# Side-chain replacements in a minibinder against EbsC

Target, the putative Cys-tRNA(Pro)/Cys-tRNA(Cys) deacylase EbsC of Enterococcus faecalis: MAKKKTQQKTNAMRMVEQHKVPYKEYEFAWSEDHLSAESVAESLGIEKGRIFKTLVTVGNKTGPVVAVIPGNQELDLKKLAKASGNKKVEMLHLKDLEATTGYIRGGCSPIGMKKQFPTYLAEEAQQYSAIIVSAGKRGMQIELAPEAILSLTNGQFAEITTKE

Starting binder, 74 residues: RRRLRQYSEEEENIFDYFFQSYDFSGFSASDLDDPKLRRRLVRELRRFLRHDRGGPKFDFTLEEAVEILRERLQ

Backbone model:
């Protein structure tokens, strides 16, 4: 598409392409109706459970810890602390997100952050051959295999959602 | 301090979770000057904070809700 020829690639896109990972790109105009993954999935005709959000926390032992969970689910901070070897994790303050990750709010990808942080992908991803995460830029998503995300981030699957 | 109210560390963590969890990339602090957009944003914040999240319950005024939003949308 013409947009890709004139657009700067994000660190996430560069890493995916450099490692020759198959991926699809989605672009959508933001609207006030797209605050949640459920709203975005409905507007794009995509299964709600395939859209994942990236949440950045801080562990008391490790520093930043990245959690990637279904957008229609919630993060369990106790489970994340256990998975990451921390006694406690808390959300990274929003004002520190760009300085920590290199990405702005609404454009935070688990792939291609400024540093390689411990990264945990919710086990729910295993039911899909491909999931959708931020491409590292507002209005841009990429779809790729969960295992490819783990390879690019040196991450692992973990039980980290509040699902009972 | 500009704050109308002080919040605990746990309460601030819940605010940061909300703003990382939902896509506010199309909003800025100036959108709070538009009554329609302000009403929508305050409603979403209140709805998020009223659903069972396992944290403290919030009872804040419209002005306090707008303050939380403005600080995060800067």
């Amino acid at each position: 598409m013409a947009k890709k020829k004139t657009q700067q690639k994000t660190n996430a896109m560069r890493m995916v392409e450099q490692h020759k990972v198959p991926y699809k790109e989605y672009e959508f105009a933001w609207s006030e109706d797209h605050l949640s993954a459920e709203s975005v999935a409905e507007s794009l005709g995509i299964e709600k459970g395939r859209i994942f959000k990236t949440l950045v926390t801080v562990g008391n032992k490790t520093g930043p810890v990245v959690a990637v969970i279904p957008g229609n689910q919630e993060l369990d901070l106790k489970k994340l602390a256990k998975a990451s070897g921390n006694k406690k994790v808390e959300m990274l303050h929003l004002k520190d997100l760009e300085a920590t990750t290199g990405y702005i709010r609404g454009g935070c990808s688990p792939i291609g952050m400024k540093k390689q942080f411990p990264t945990y992908l919710a086990e729910e991803a295993q039911q899909y051959s491909a999931i959708i995460v931020s491409a590292g830029k507002r209005g841009m998503q990429i779809e790729l295999a969960p295992e490819a995300i783990l390879s690019l981030t040196n991450g692992q699957f973990a039980e980290i959602t509040t699902k009972e | 301090r500009r704050r109308l109210r002080q919040y605990s560390e746990e309460e601030e963590n819940i605010f940061d979770y909300f703003f990382q969890s939902y896509d506010f990339s199309g909003f800025s602090a100036s959108d709070l000057d538009d009554p329609k957009l302000r009403r929508r944003l305050v409603r979403e914040l209140r709805r998020f904070l009223r659903h069972d999240r396992g944290g403290p319950k919030f009872d804040f005024t419209l002005e306090e809700a707008v303050e939380i939003l403005r600080e995060r949308l800067q």

The binder's first helix lies against target residues E90 to L94 and reaches toward L55, V56, E74 and L75. The following binder loop meets the target's W30–S36 loop, along with R105 and R138. All structures and binding effects here are computed, not measured. Each step modifies the working design, meaning the best binder so far.

## The first helix and the target's E90–L94 stretch

Step 1 makes E9N, D16L, Q20I and R40K. Binder E9 sits near target E90, D16 hydrogen-bonds to target H93 and the L94 backbone, Q20 bonds to the target backbone at V56 and L92, and R40 pairs with target D33. On evaluation, this binder is predicted to bind far more weakly than the working design. No reliable pose emerges. Leucine and isoleucine cannot make side-chain hydrogen bonds, which may leave the target backbone without partners.

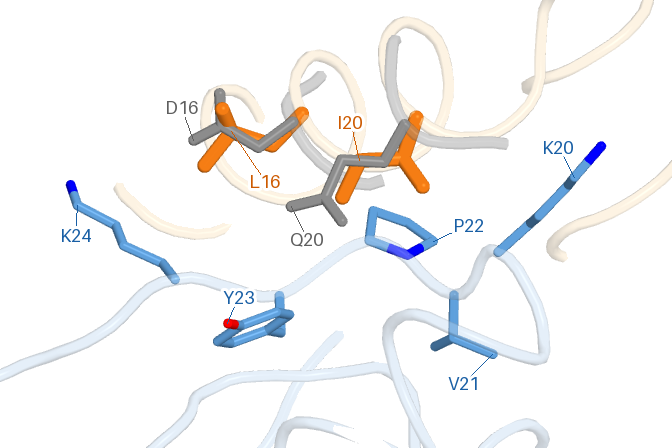
Q20I and D16L near target K20–K24, with the old binder overlaid on the new pose; old side chains are gray, new ones orange and target residues blue. Here and below, any dashes link polar atoms that lie close in one sampled model; the discussion ignores those that don't recur across predictions.

Step 2 combines E9S and D16A with R53K and R72Q. Binder R53 forms a salt bridge with target E74, and R72 rests against target L94. Per the model, the set probably lowers affinity. A16 touches target L94 without hydrogen bonding, Q72 only grazes the surface, and K53 keeps the bridge. The losses at 16 and 72 are plausible causes.

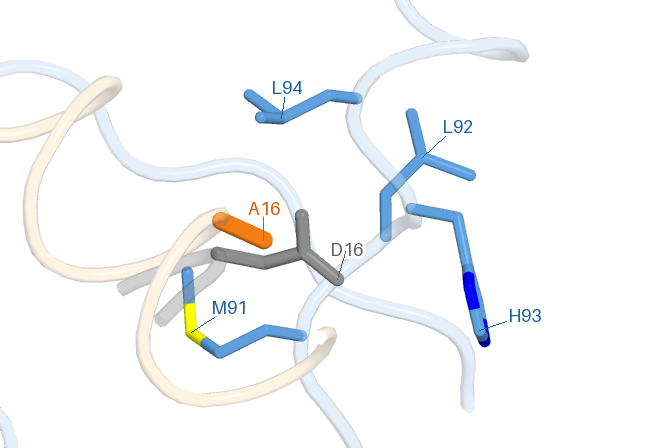
D16A beside target M91–L94.

Step 3 makes K36R and E71Y, at positions with no lasting target contact. The modelled complex binds about as tightly as the working design, and neither replacement is kept. R36 gains a salt bridge to target E32 and Y71 brushes target H93 and K95, but binder D16 loses its bond to target H93, so the changes may cancel.

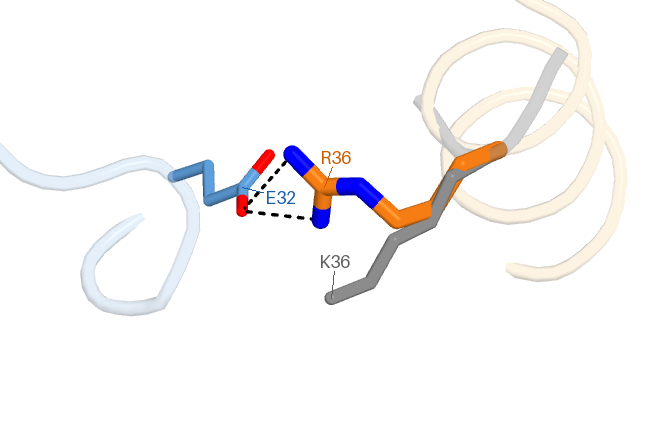
K36R beside target E32.

Step 4 pairs D16N with R53K, revisiting the contacts with target H93, L94 and E74. For this binder, predicted association is on par with the working design, which stays unchanged. N16 lies against target H93 without the old hydrogen bonds, and K53 pairs with target E164 instead. Both positions seem to tolerate a close chemical relative.

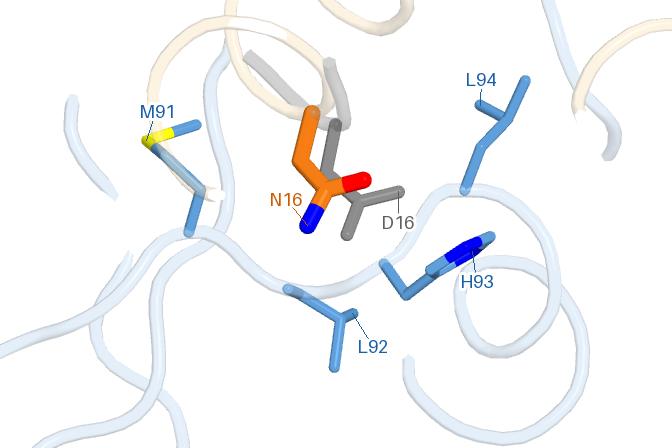
D16N beside target M91–L94.

Step 5 makes Y17H, F19M, Q20H and R72F. Binder Y17 nestles among target L55, E74, L75 and M91, bonding to E74 and the L75 backbone. F19 and R72 touch target L94, while Q20 holds the target backbone. Versus the working design, the variant is expected to bind far worse. Its placement is uncertain, but histidine may be too short to replace the tyrosine and too rigid to mimic the glutamine.

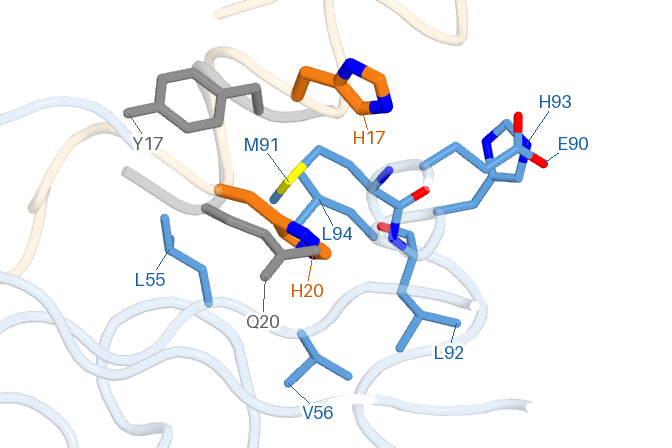
Q20H and Y17H with target L55, V56 and E90–L94.

Step 6 makes D16F, at the contact with target H93 and L94, and S21N, where serine skims target K53 and L55. The pair is predicted to leave the binder far less able to bind. There is no dependable pose to inspect, though a bulky ring at 16 probably suits the polar backbone poorly.

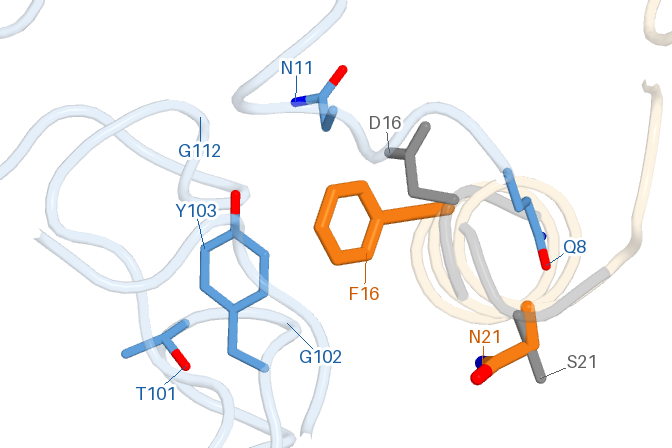
D16F and S21N near target Q8, N11 and T101–Y103, with the old binder overlaid on the new pose.

Step 7 makes N13D, D16S, R40L and R53K. Binder N13 touches target E90 and bonds to the M91 backbone, while the other three engage target H93, D33 and E74, respectively. This binder evaluates as far weaker in predicted binding. D13 loses the backbone bond and puts a negative charge beside target E90, and L40 gives up its salt bridge. Either could be costly. S16 bonds to the target's L92 backbone instead, and K53 retains its bridge.

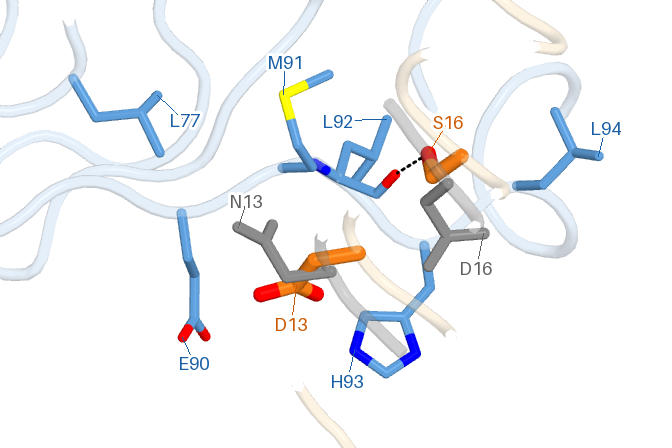
D16S and N13D with target L77 and E90–L94.

Step 8 makes D16N, G54M, E71Y and R72Y. Binder D16 and R72 meet the target's H93–L94 patch, while G54 and E71 have no regular partner. Per the model, the set probably boosts affinity, and it becomes the working design. N16 touches target L92 and H93 and bonds to the L94 backbone. M54 reaches target L77, both new tyrosines lie against target H93, and Y72 also covers target L94. Broader packing likely helps, although no single replacement can be credited.

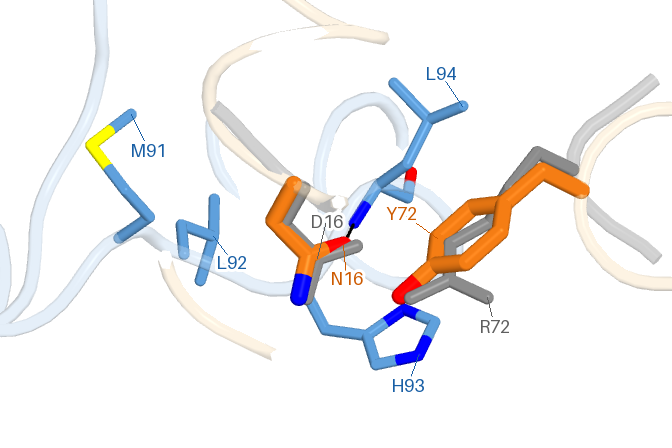
D16N and R72Y with target M91–L94.

## The W30 loop and the central contacts

Step 9 makes G26P, R40F, R53K and P56R. Binder G26 grazes target W30, R40 holds target E32 and D33, R53 pairs with target E74, and P56 has no steady partner. The computed complex binds far less tightly than the working design. P26 meets target W30, F40 trades its polar bonds for contact with target L35, and neither K53 nor R56 engages. Losing the salt bridges may outweigh the added packing.

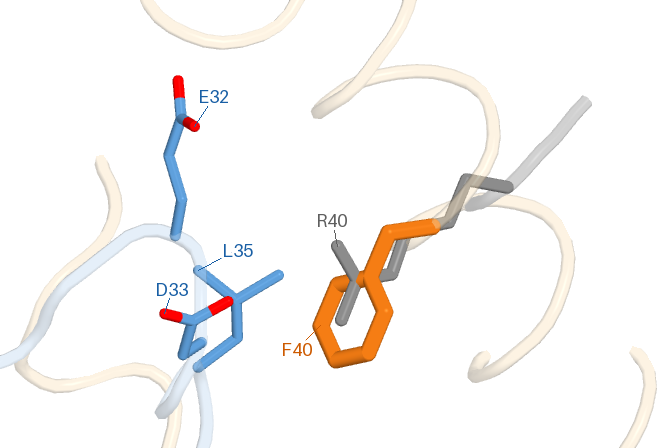
R40F beside target E32, D33 and L35.

Step 10 makes N13W, Q20F, G26L and R53N. Binder N13 and Q20 supply bonds to the target backbone, G26 lies near target W30, and R53 bridges to target E74. Predicted association is strongly disfavored relative to the working design. The binder finds no convincing position, perhaps because large rings replace two amides that fit closely against the backbone.

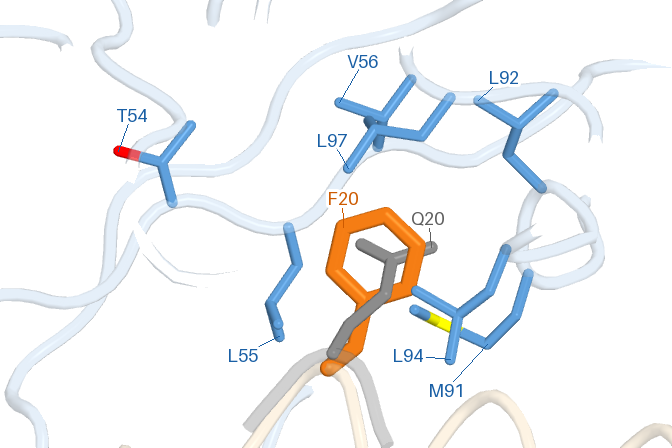
Q20F with target T54–V56, M91, L92, L94 and L97.

Step 11 makes N16M, Y17I, S21K and Y72W. Binder N16 and Y72 flank target H93 and L94, Y17 sits by target L55 and M91, and S21 skims target K53. Versus the working design, modelled binding is far worse. The pose is unresolved. Loss of the Y17 ring and hydroxyl, loss of the N16 amide, or a positive charge near target K53 could each contribute.

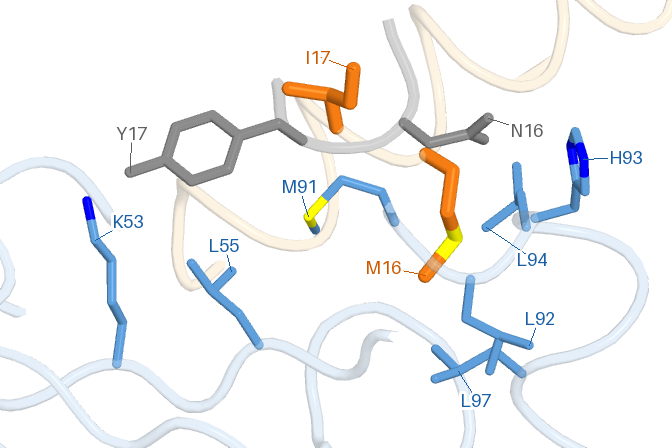
Y17I and N16M with target K53, L55 and M91–L94.

Step 12 makes I14A, G26P, R47D and P56R. Binder G26 lightly touches target W30 and R138, and the others make no persistent contact. The variant is predicted to be slightly better able to bind, and all four replacements carry forward. P26 now lies against target W30, S31 and E32, while the other three remain unengaged. Proline may stiffen the loop as well as add surface, though its presence did not rescue step 9.

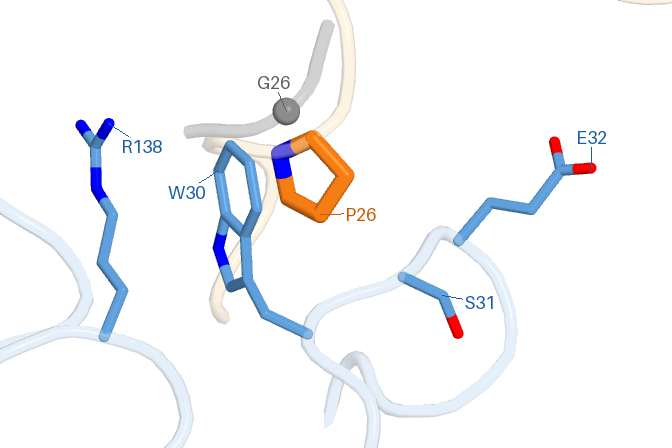
G26P with target W30–E32 and R138.

## The edges of the site and the helix between them

Step 13 makes E12M, E44R, R53K and Y72F. Binder E12 has no stable partner, E44 touches target L35, R53 meets target E74 and T162, and Y72 covers target H93 and L94. On evaluation, predicted binding is about as strong as before, and the set is not kept. M12 grazes target H93, while R44 and K53 bond to the target backbone at E32 and K163. F72 preserves the tyrosine's contacts, suggesting that the hydroxyl is dispensable.

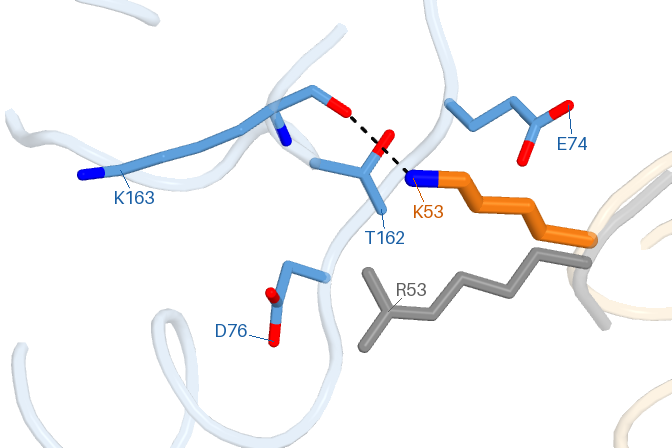
R53K with target E74, D76, T162 and K163.

Step 14 makes E9H, N13M, F24M and R53N. Binder E9 pairs with target K88, N13 bonds to the target's M91 backbone, F24 touches target L35, and R53 meets target E74. Per the model, these replacements probably lower affinity. H9 bonds to target E90 and M24 keeps the leucine contact, but the salt bridge, the backbone bond and the contacts at 53 disappear. Removing the repulsion at 9 apparently does not compensate.

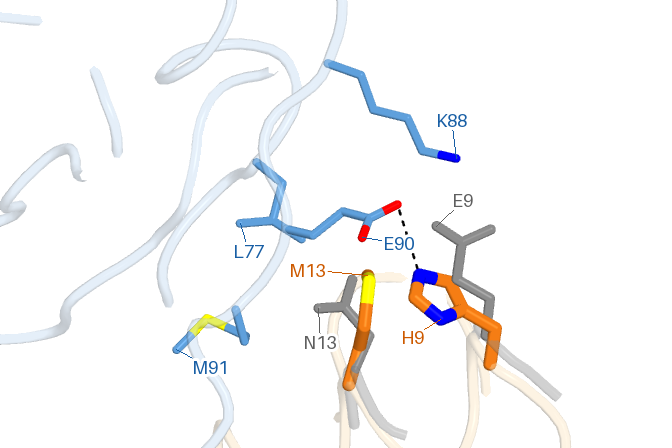
N13M and E9H with target L77, K88, E90 and M91.

Step 15 makes Q20W and Y72T. Binder Q20 links the backbones of target V56 and L92, and Y72 lies on target H93 and L94. The complex is predicted to bind far less tightly than the working design. No trustworthy pose results. Tryptophan probably cannot reproduce the paired bonds, and threonine offers much less surface than a ring.

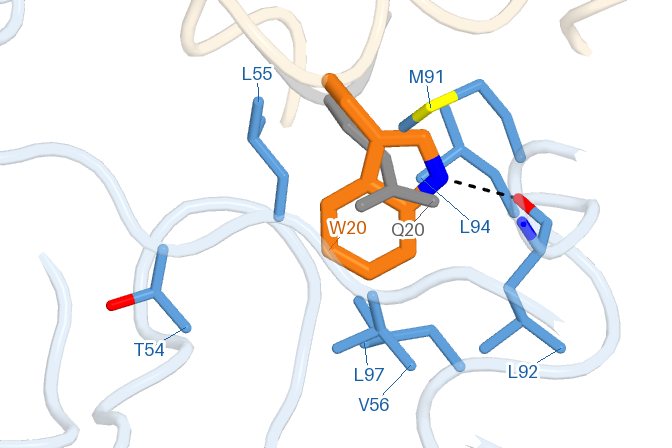
Q20W with target T54–V56, M91, L92, L94 and L97.

Step 16 makes P26G and Y71D. Binder P26 rests on target W30–E32, and Y71 touches and bonds to target H93. Computed association is roughly on par with the working design, which is retained. G26 makes only glancing contact and D71 none that lasts, while binder S25 gains bonds to target R138. Neither the proline nor this tyrosine appears essential, perhaps because the loop finds other partners.

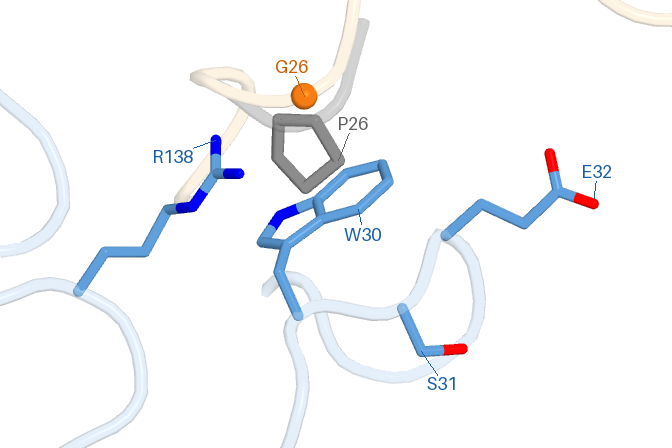
P26G with target W30–E32 and R138.

Step 17 makes E10A, N13T, F24L and M54I. Binder E10 is unengaged, N13 bonds to the target's M91 backbone, and F24 and M54 touch target L35 and L77. Versus the working design, the variant is expected to bind far worse. T13 loses the bond, I54 leaves the target surface, and L24 exchanges its packing for a backbone bond to target G106. The branched side chains at 13 and 54 may lack the necessary reach.

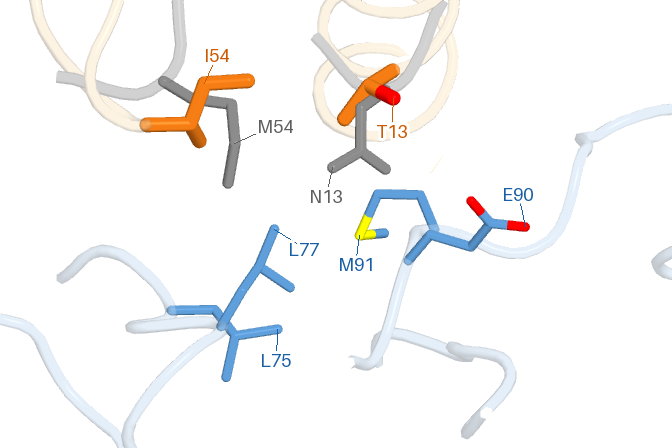
N13T and M54I with target L75, L77, E90 and M91.

Step 18 makes E12M and K36R, where neither old residue steadily touches the target. The pair is predicted to leave the binder slightly better able to bind, and both are kept. M12 only brushes target H93, and R36 lacks the salt bridge seen in step 3. The contacts do not explain the gain.

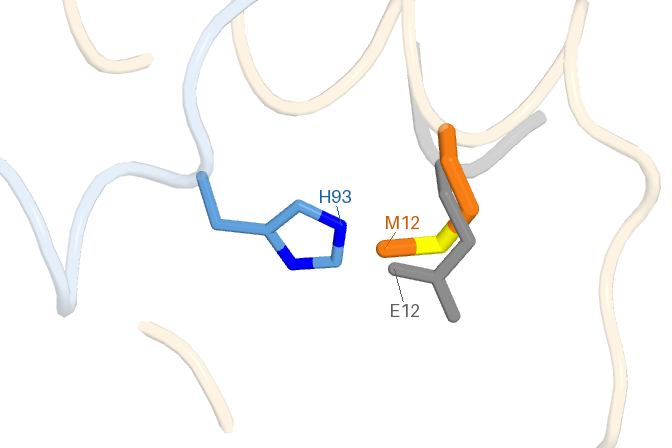
E12M beside target H93.

Step 19 makes S21I, S25E, R40H and Y72V. Binder S21 skims target K53 and L55, S25 bonds to target W30 and R138, R40 bonds to the target's E32 backbone, and Y72 covers target L94. On evaluation, predicted binding is far weaker. I21 sits against target K53 and L55, and V72 still touches target L94, but E25 and H40 lose their predecessors' hydrogen bonds. Those losses, the smaller residue at 72 or crowding at 21 may be responsible.

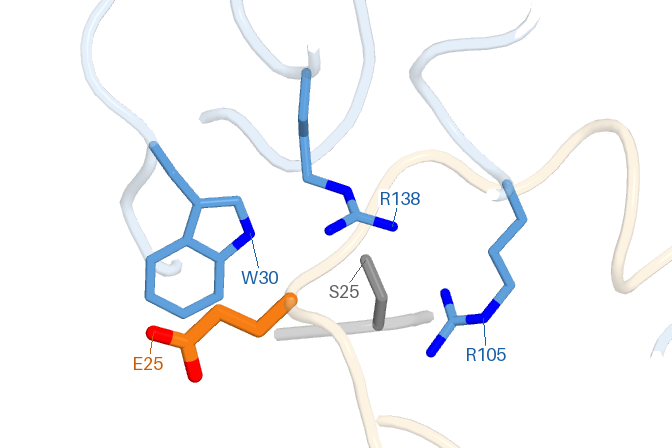
S25E with target W30, R105 and R138.

## The whole interface

The best design comes from step 18 and is predicted to bind far better than the start. It carries E12M, I14A, D16N, G26P, K36R, R47D, G54M, P56R, E71Y and R72Y, and its interface is modelled with confidence.

Final binder: RRRLRQYSEEEMNAFNYFFQSYDFSPFSASDLDDPRLRRRLVRELRDFLRHDRMGRKFDFTLEEAVEILRYYLQ

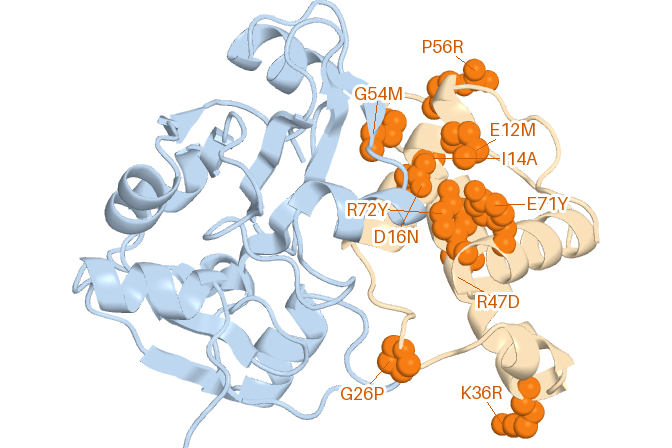
The final complex, with the target pale blue, the binder pale orange and side chains that differ from the start as orange spheres.

The predictions favor a first helix that hydrogen-bonds to the target's backbone. Binder N13 serves target M91, N16 (or aspartate) serves target L94, and Q20 serves target V56 and L92. Binder Y17 combines a bond to the target's L75 backbone with packing against L55 and M91.

Around that center, they favor an aromatic ring at binder position 72 over target L94, methionine at 54 against target L77, and arginine at 40 by target E32. Position 53 accepts arginine or lysine. The favored binder loop keeps F24 against target L35 and a small polar S25 by target W30 and R138, with proline or glycine at 26.

Because replacements always come in groups, these preferences are inferences. The predictions argue against hydrophobic or bulky residues at 13, 16 and 20, an acid at 13 beside target E90, giving up binder Y17 or R40, and shrinking the ring at 72. They favor added packing at the edges where the central backbone bonds stay intact.